# A nanobody against a Cantharellales cupin domain protein

An aspartate stood out at this site, the first of two adjacent acidic residues on a strand, with loops presenting proline, isoleucine and aromatic side chains nearby. It belonged to the target, an (S)-ureidoglycine aminohydrolase cupin domain-containing protein from Cantharellales.

Target sequence: MRGGQLTISWLRITLIAIKLPVTNQINAGAQANFPLPNIGPGAALDDVFTSKDEDKPISGGLFTMVKADEPLVYTYGYHELKIILEGEIHLEDAAKPGEVIKAKAGDVLRIEKGTTVKFTSPTQGKGV

Starting binder, a 119-residue nanobody (VHH): QVQLVESGGGLVQPGGSLRLSCAASGRFFNGYRMNWVRQPPGKGLEWVSGIGSLSRIKTYADSVEGRFTIIRDNDKKMVYLQMTSLKTEDTAVYYCARTLTRFGRPEYEGQGTQVTVSS

A model of the two together, with the target as the first chain:
């Protein structure tokens, strides 16, 4: 109520002063409201939560693509599961040139350790 | 091409303090996680601390938590490790490393800087 959080007595207001909750269990509204730094051509990414376990850590983050003149190329040193939240993200395994996976919102991806992936988007996309 | 150059190591007594620096070059520094790892004499590499882009997430090995602080300056492309309450078991070569996430092998490594904690 006070201290920079507003309960909405009016609807959408306009409340750019409302802060969404961010705790050790929730980052509310992160899909739309979590700024991401650029990591490559048309690509941005950051971790939202990262475990403290040194032996078997887990991270969850957000990844965005926009159309760019060259792909983001990344070689995975770990296994990853990803869900596409918005738009579309295209993946090409560098070992299988020409075989492009066109992932769209709602699709779940598995990327195995050791895979070199070329990421692009014809428009834009976001995933977790 | 990314280059990482560590500095600031030296000889210090137990209980002392040092600040290590890592100067980075290359594109997209701001978006990458930066890490400190160390190699004690006769032992393998041991992860010490990591800091995410925008300094949102800082992590520490249990052995250094409360004593070491990791800091990044994206404008200067620098990473620091402020070490306090140093112990003889902190003796090691300290390396700066870049990763996209907190997992996986480092994409780039520097040459390291020696820290020796001894009376």
């Amino acid at each position: 109520m006070r201290g920079g959080q507003l309960t909405i007595s009016w609807l959408r207001i306009t409340l750019i002063a409302i802060k969404l909750p961010v705790t050790n269990q929730i980052n509310a509204g992160a899909q739309a409201n979590f700024p991401l730094p650029n990591i490559g051509p048309g690509a941005a990414l950051d971790d939202v939560f990262t475990s403290k376990d040194e032996d078997k850590p887990i991270s969850g983050g957000l990844f965005t693509m926009v159309k760019a003149d060259e792909p983001l190329v990344y070689t995975y040193g770990y296994h990853e599961l990803k869900i596409i939240l918005e738009g579309e993200i295209h993946l090409e395994d560098a070992a299988k040139p020409g075989e492009v996976i066109k992932a769209k919102a709602g699709d779940v991806l598995r990327i195995e350790k050791g895979t070199t992936v070329k990421f692009t988007s014809p428009t834009q996309g976001k995933g977790v | 091409q990314v280059q990482l150059v560590e500095s600031g190591g030296g000889l210090v007594q137990p209980g002392g303090s040092l600040r290590l620096s890592c100067a980075a070059s290359g594109r997209f520094f701001n978006g990458y996680r930066m890490n400190w790892v160390r190699q004690p004499p006769g032992k393998g590499l041991e992860w010490v601390s990591g800091i995410g882009s925008l300094s949102r997430i800082k992590t520490y090995a249990d052995s250094v938590e409360g004593r070491f602080t990791i800091i990044r300056d994206n404008d200067k492309k620098m990473v620091y490790l402020q070490m306090t309450s140093l112990k003889t078991e902190d003796t090691a070569v300290y390396y700066c490393a870049r990763t996209l996430t907190r997992f996986g092998r480092p994409e780039y490594e520097g040459q390291g800087t020696q820290v020796t904690v001894s009376s």

Every structure and every effect on binding described here was computed, and none was measured. Residues are numbered sequentially along each chain, without an antibody numbering scheme.

In the starting model, that aspartate, target D46, formed a salt bridge with binder R56 and a hydrogen bond with binder S53. Binder F28 and Y32 lay against the target loop around I39, while binder residues 100 to 103 reached target Y74, Y78 and T50. Each design was made from the best sequence so far, called the parent sequence, and compared with it. All mutations were in the binder.

## Target D47 and the surrounding loops

R33Y/R105P replaced two arginines that had no stable contact with the target. Predicted affinity went up, and this design became the parent sequence. In a shifted pose, Y33 lay against target D47 and hydrogen-bonded to it, while P105 rested on target G77. Binder R102 gained a hydrogen bond to target T50, and binder T101 lost one to target Y78. Both new side chains found partners, so either could account for the gain.

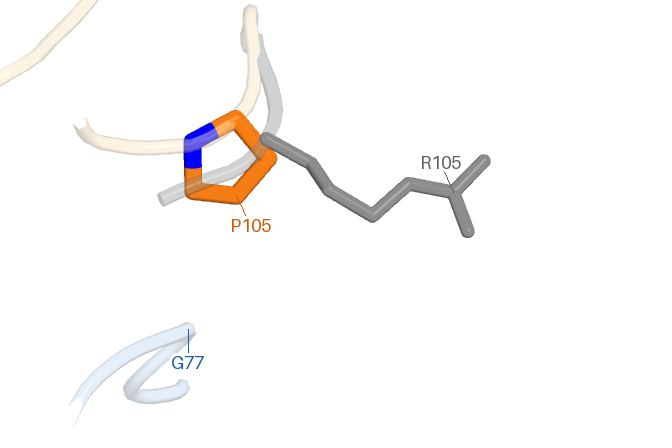
R105P beside target G77, with the old side chain gray, the new one orange and target residues blue. Here and below, any dashes link polar atoms that lie close in one sampled model; the text goes by what most predictions agree on, which may be fewer bonds.

F28H/Y33H/P105S changed the ring lying on target N38, I39 and G40, the tyrosine bonded to target D47, and the proline on target G77. With these mutations adopted, the target was predicted to be held far more weakly. No reliable pose emerged, and the parent sequence stayed. Smaller or more polar side chains may have offered too little packing surface.

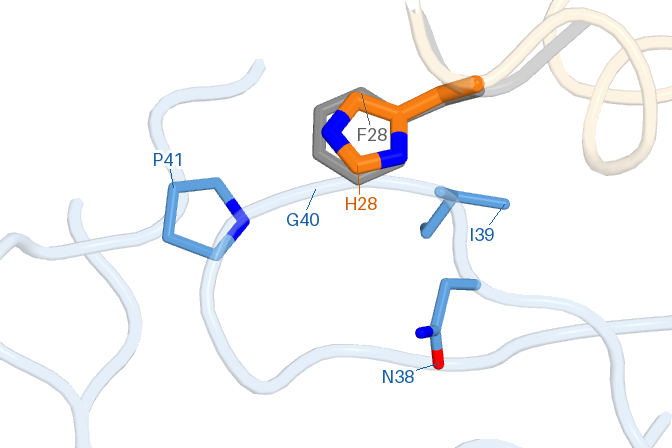
F28H overlaid on the parent pose, with target N38, I39, G40 and P41.

Y33G/L54T altered the binder's contacts with target D47 and P37, respectively. Modelled engagement faded sharply, and the binder could not be placed with confidence. Glycine removed the phenol and threonine offered less hydrocarbon than leucine, so either loss could have mattered.

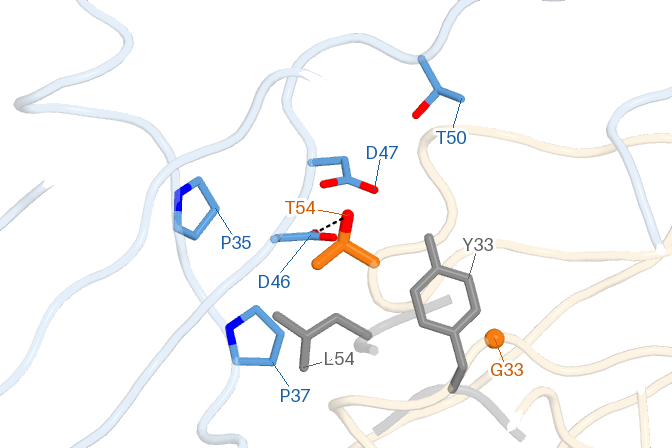
L54T and Y33G near target P35, P37, D46, D47 and T50.

F28M/R102Y replaced the ring on the target's I39 loop and an arginine that touched target K52 and hydrogen-bonded to target T50 and the backbone of S51 and D53. Where these mutations were made, computed affinity fell steeply. There was no dependable pose to inspect, but a tyrosine probably could not reproduce arginine's spread of hydrogen bonds.

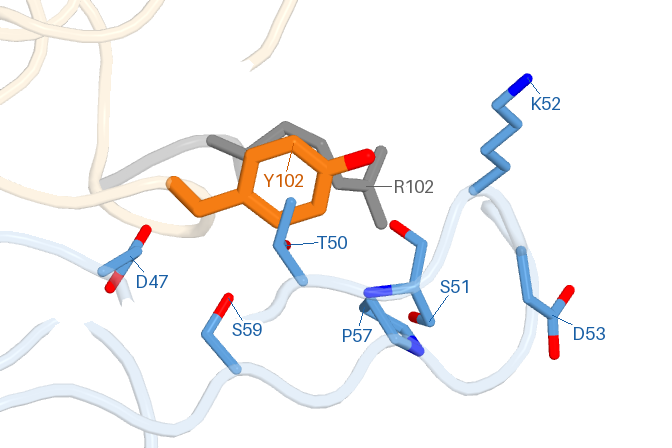
R102Y overlaid on the parent pose, near target T50, S51, K52 and D53.

## The strand from target D46 to T50 and the Y78 patch

F28Y/S53G/P106Y changed the ring on the target's I39 loop, the serine bonded to target D46, and a proline with no lasting contact. With these in place, the binder was predicted to bind better, and all three were carried forward. Y28 kept the same loop contacts, G53 only grazed target D46, and Y106 found no steady partner.

The pose shifted, bringing binder I57 onto target F49 and binder E65 into a salt bridge with target K52. It also put binder D62 near the like-charged target E54 and loosened binder P105 from target G77. The benefit may have come from this reseating, although no single mutation could be credited.

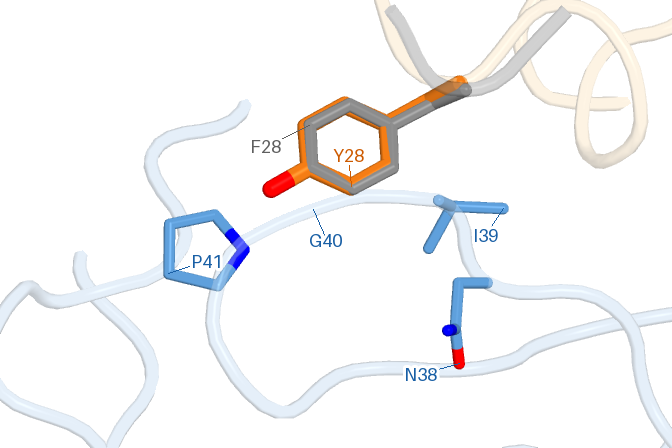
F28Y beside target N38, I39, G40 and P41.

G53R put a long, charged side chain where glycine had only brushed target D46. The prediction made the binder far less potent at binding than the parent sequence. R53 did form a salt bridge with target D46, touch target P37 and L45, and hydrogen-bond to the L45 backbone. However, the pose moved, and binder Y32 lost its packing on target I39, as did binder I57 on target D47 and F49. Making room for arginine apparently cost more than its new contacts returned.

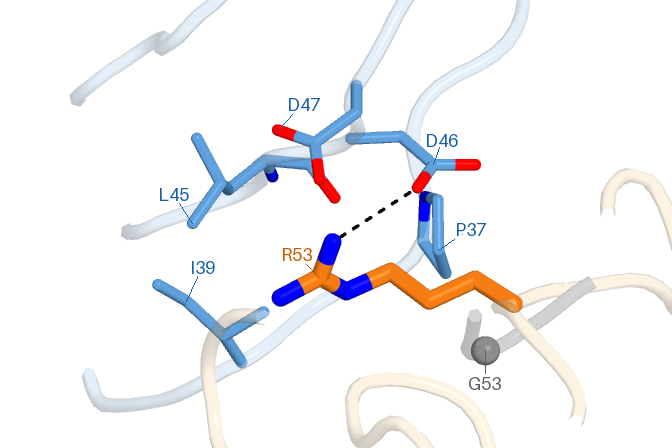
G53R among target P37, I39, L45, D46 and D47.

Y28Q/I57A/R102W replaced the ring on the target's I39 loop, the isoleucine across target D47, F49 and T50, and the arginine bonded to target T50 and S51. Predicted affinity dropped greatly, and no trustworthy pose was found. Three separate contact patches had changed at once, so their shares of the loss remained unknown.

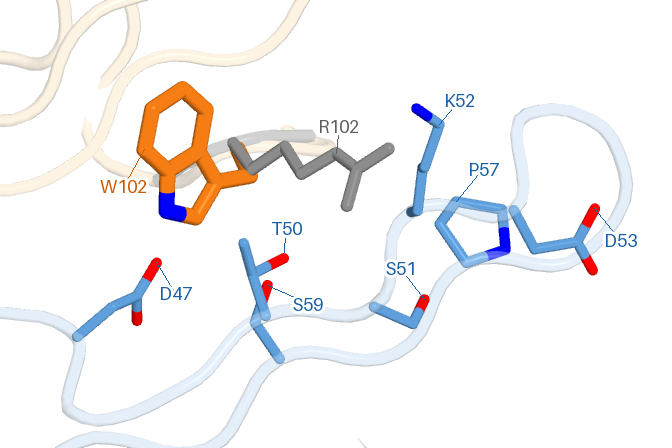
R102W overlaid on the parent pose, near target T50, S51, K52 and D53.

G53S/I57F/F103Y restored the serine beside target D46, enlarged that same isoleucine, and added a hydroxyl to the ring nestled among target P57, I58, S59 and Y78. The target was expected to be held more weakly as a result. S53 regained its hydrogen bond and F57 kept the isoleucine's partners, but Y103 retained only target P57. Binder L54 also lost its packing on target P37, E65 its salt bridge, and R102 its hydrogen bond to target T50. The hydroxyl may have suited the largely nonpolar patch poorly, though it was not tested alone.

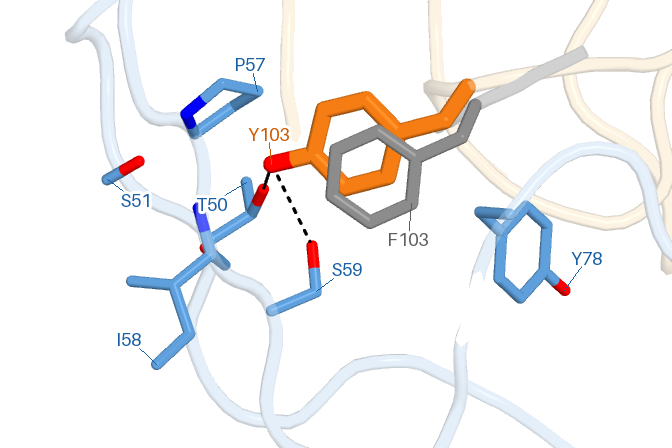
F103Y with target P57, I58, S59 and Y78.

G53R/T101Y changed the glycine near target D46 and the threonine that touched and hydrogen-bonded to target Y78. Engagement faded markedly in the model. Y101 lay against target Y74 and Y78 without the hydrogen bond, and R53 again paired with target D46. The pose shifted, binder Y32 came away from target I39, and binder Y33 lost its packing on target D47. Because G53R alone had been so costly, the effect of T101Y could not be judged.

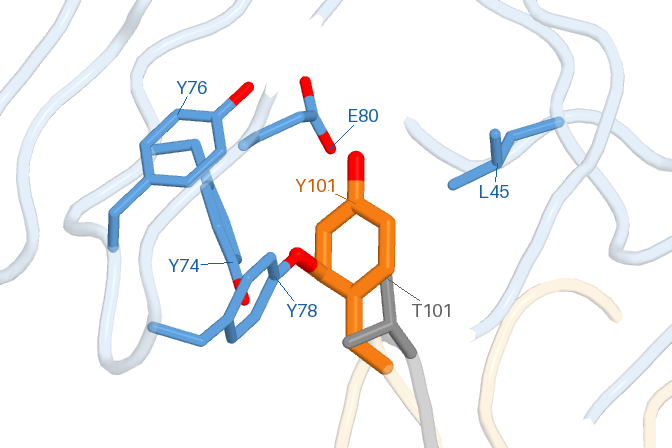
T101Y near target L45, Y74, Y76, Y78 and E80.

## Where target F34 and P37 meet D46

L54Y/R56F/P105T replaced the leucine on target P37, a proline skimming target Y74, T75 and G77, and the arginine that linked target F34, the P35 backbone and D46. Computed affinity slipped a long way. Y54 spread over target P35, L36 and P37, and the backbones of binder residues 54 and 55 bonded to target D46. F56 made no stable contact, T105 only brushed target G77, and binder T101 and R102 lost hydrogen bonds to target Y78 and T50. Removal of the arginine was a plausible contributor.

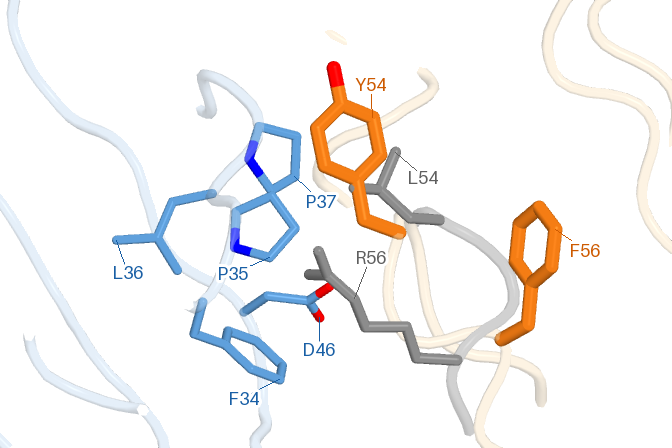
L54Y and R56F with target F34, P35, L36, P37 and D46.

R56G changed that arginine alone, removing a side chain that lay on target F34, hydrogen-bonded to the P35 backbone and paired with D46. With glycine in place, the binder was predicted to bind far worse. G56 had no steady partner, the pose moved, and a new backbone hydrogen bond from binder S55 to target D46 did not compensate. Arginine seemed to suit this spot by supplying packing, hydrogen bonding and charge together.

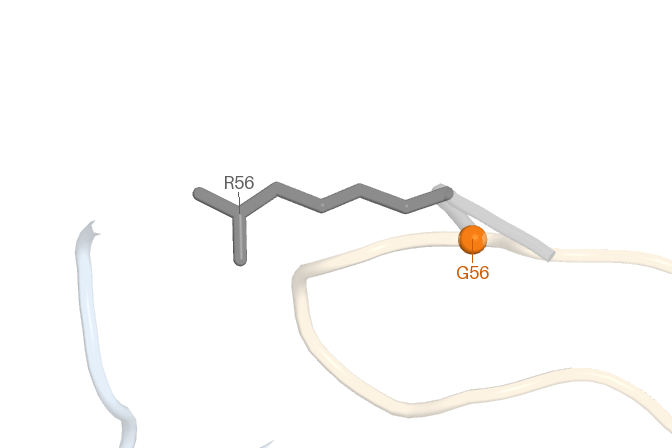
R56G, with the parent binder overlaid on the new pose.

G52S added a small polar side chain at a position with no persistent target contact. The prediction made this binder more potent at binding, and it became the parent sequence. S52 made only glancing contact with target D46, so the contacts did not explain the gain.

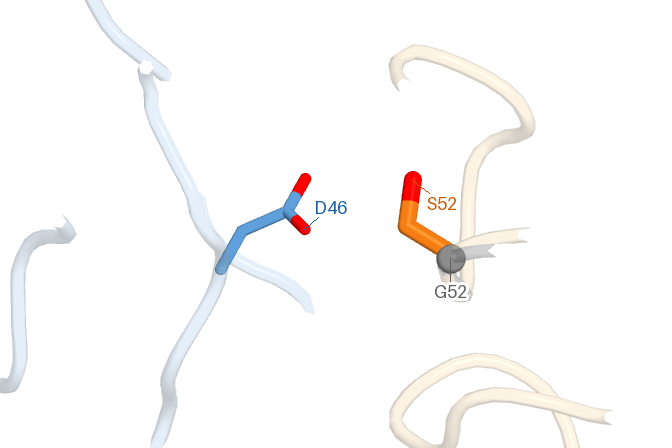
G52S beside target D46.

## The target loop from P37 to G40 and its neighbours

N30D introduced a negative charge at a residue that just grazed target P37. Predicted affinity stayed about the same, and the parent sequence was kept. D30 grazed the same proline, suggesting that the position was too peripheral for this charge to matter.

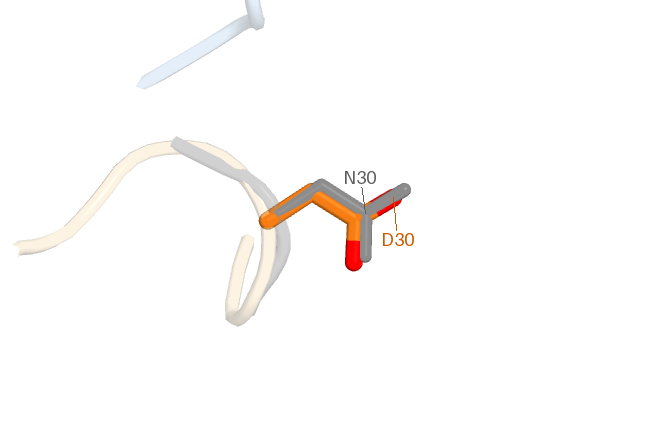
N30D on the binder.

G31Y/Y33H changed a glycine lightly touching target P37, N38, I39 and L45, along with the tyrosine bonded to target D47. With this pair adopted, the modelled hold on the target was much weaker, and no credible pose emerged. A ring at position 31 may have crowded the loop, while the shorter histidine may have failed to reach target D47.

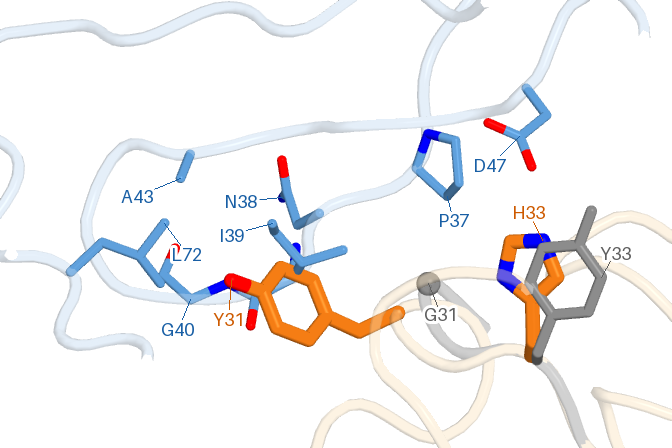
G31Y and Y33H overlaid on the parent pose, near target P37, N38, I39 and D47.

G53Q placed a neutral amide where glycine sat at the edge of target D46. Predicted engagement fell away sharply, leaving the binder's placement uncertain. Since glutamine fared badly as arginine had, size seemed a likelier problem than charge.

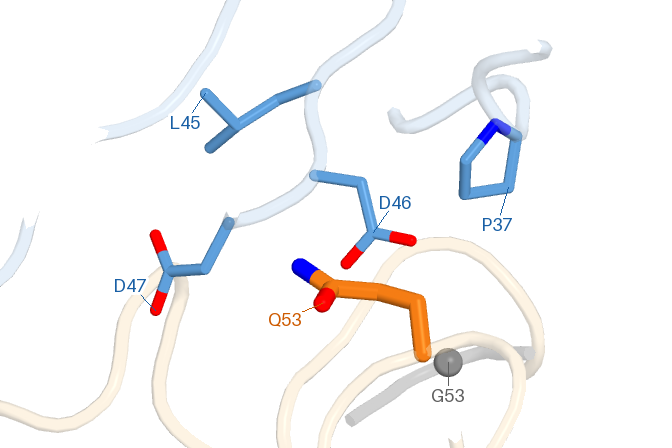
G53Q with target P37, L45, D46 and D47.

Y28F/G53R/F103Q altered the ring on the target's I39 loop, the glycine by target D46, and the ring among target P57, I58, S59 and Y78. Where these were made, computed affinity dropped heavily. F28 slid to target I39, G40 and P41, R53 paired with target D46, and Q103 kept only target Y78. The shifted pose added contacts, including a salt bridge from binder R27 to target E70, but binder Y32 and Y33 lost their packing on target I39 and D47. Every design with R53 had displaced Y32, which again suggested crowding.

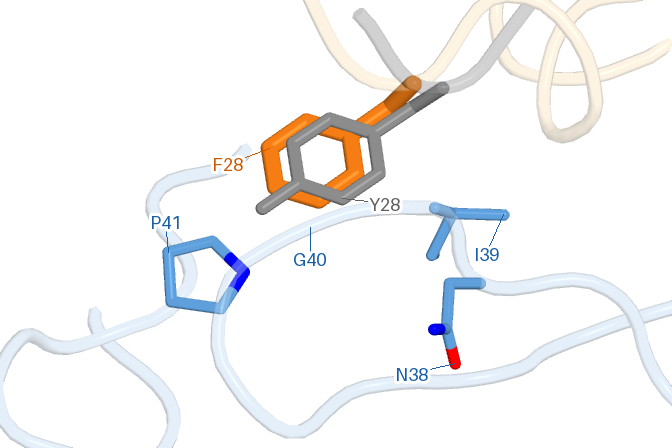
Y28F beside target N38, I39, G40 and P41.

Y32D/P105L replaced the tyrosine that lay on target I39 and bonded to its backbone, and the proline now resting on target Y74. With both in place, the binder was expected to bind worse. D32 had no stable contact, and L105 touched target G77. Binder G31 gained a backbone hydrogen bond to target N38, but binder Y33 left target D47 and binder T101 lost its bond to target Y78. A short, charged aspartate was probably a poor partner for isoleucine, although P105L may have contributed.

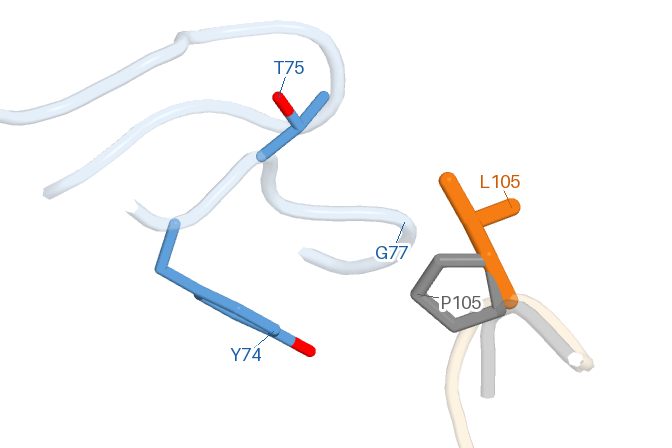
P105L near target Y74, T75 and G77.

G31L enlarged only the glycine that skirted target P37, N38, I39 and L45. The prediction left the binder far less potent at binding than the parent sequence, with no reliable pose. Despite the nonpolar neighbours, there was probably no room for a bulky side chain, consistent with the design containing G31Y.

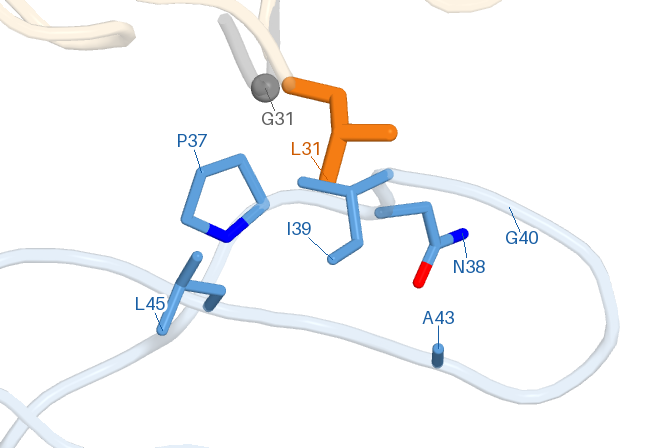
G31L overlaid on the parent pose, near target P37, N38, I39 and L45.

## The whole interface

The best design was the one made by G52S, carrying F28Y/R33Y/G52S/S53G/R105P/P106Y relative to the start. It was predicted to bind far better than the starting nanobody, with moderate confidence in the modelled interface.

Final sequence: QVQLVESGGGLVQPGGSLRLSCAASGRYFNGYYMNWVRQPPGKGLEWVSGISGLSRIKTYADSVEGRFTIIRDNDKKMVYLQMTSLKTEDTAVYYCARTLTRFGPYEYEGQGTQVTVSS

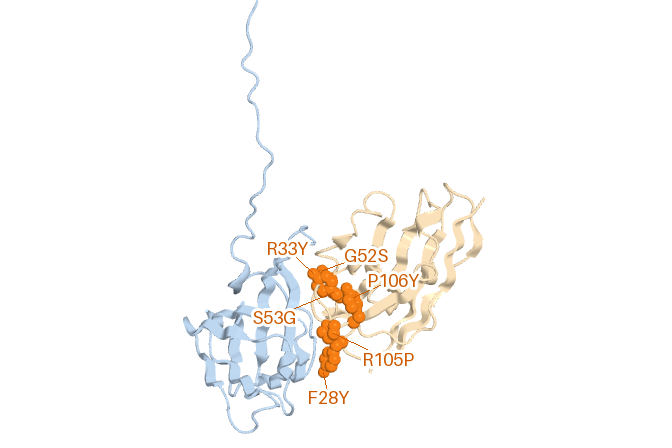
The final complex, with the target pale blue, the binder pale orange and side chains that differ from the start as orange spheres.

The predictions favored a binder that covered the target's acidic strand and the loops on both sides. The clearest single requirement was arginine at binder position 56, spanning target F34, P35 and D46. Evidence from combined mutations supported aromatic rings at 28 and 32 against the target's I39 loop, tyrosine at 33 for target D47, and aliphatic side chains at 54 and 57. It also supported arginine at 102 for target T50 and S51, and phenylalanine at 103 between target P57 and Y78. Binder L100, T101 and P105 completed the contacts around target Y74 and Y78.

The predictions also favored small residues near the middle of the site, with glycine at binder positions 31 and 53 and serine at 52. They disfavored bulk at 31 or 53, removal of R56, and new salt bridges gained at the expense of existing packing.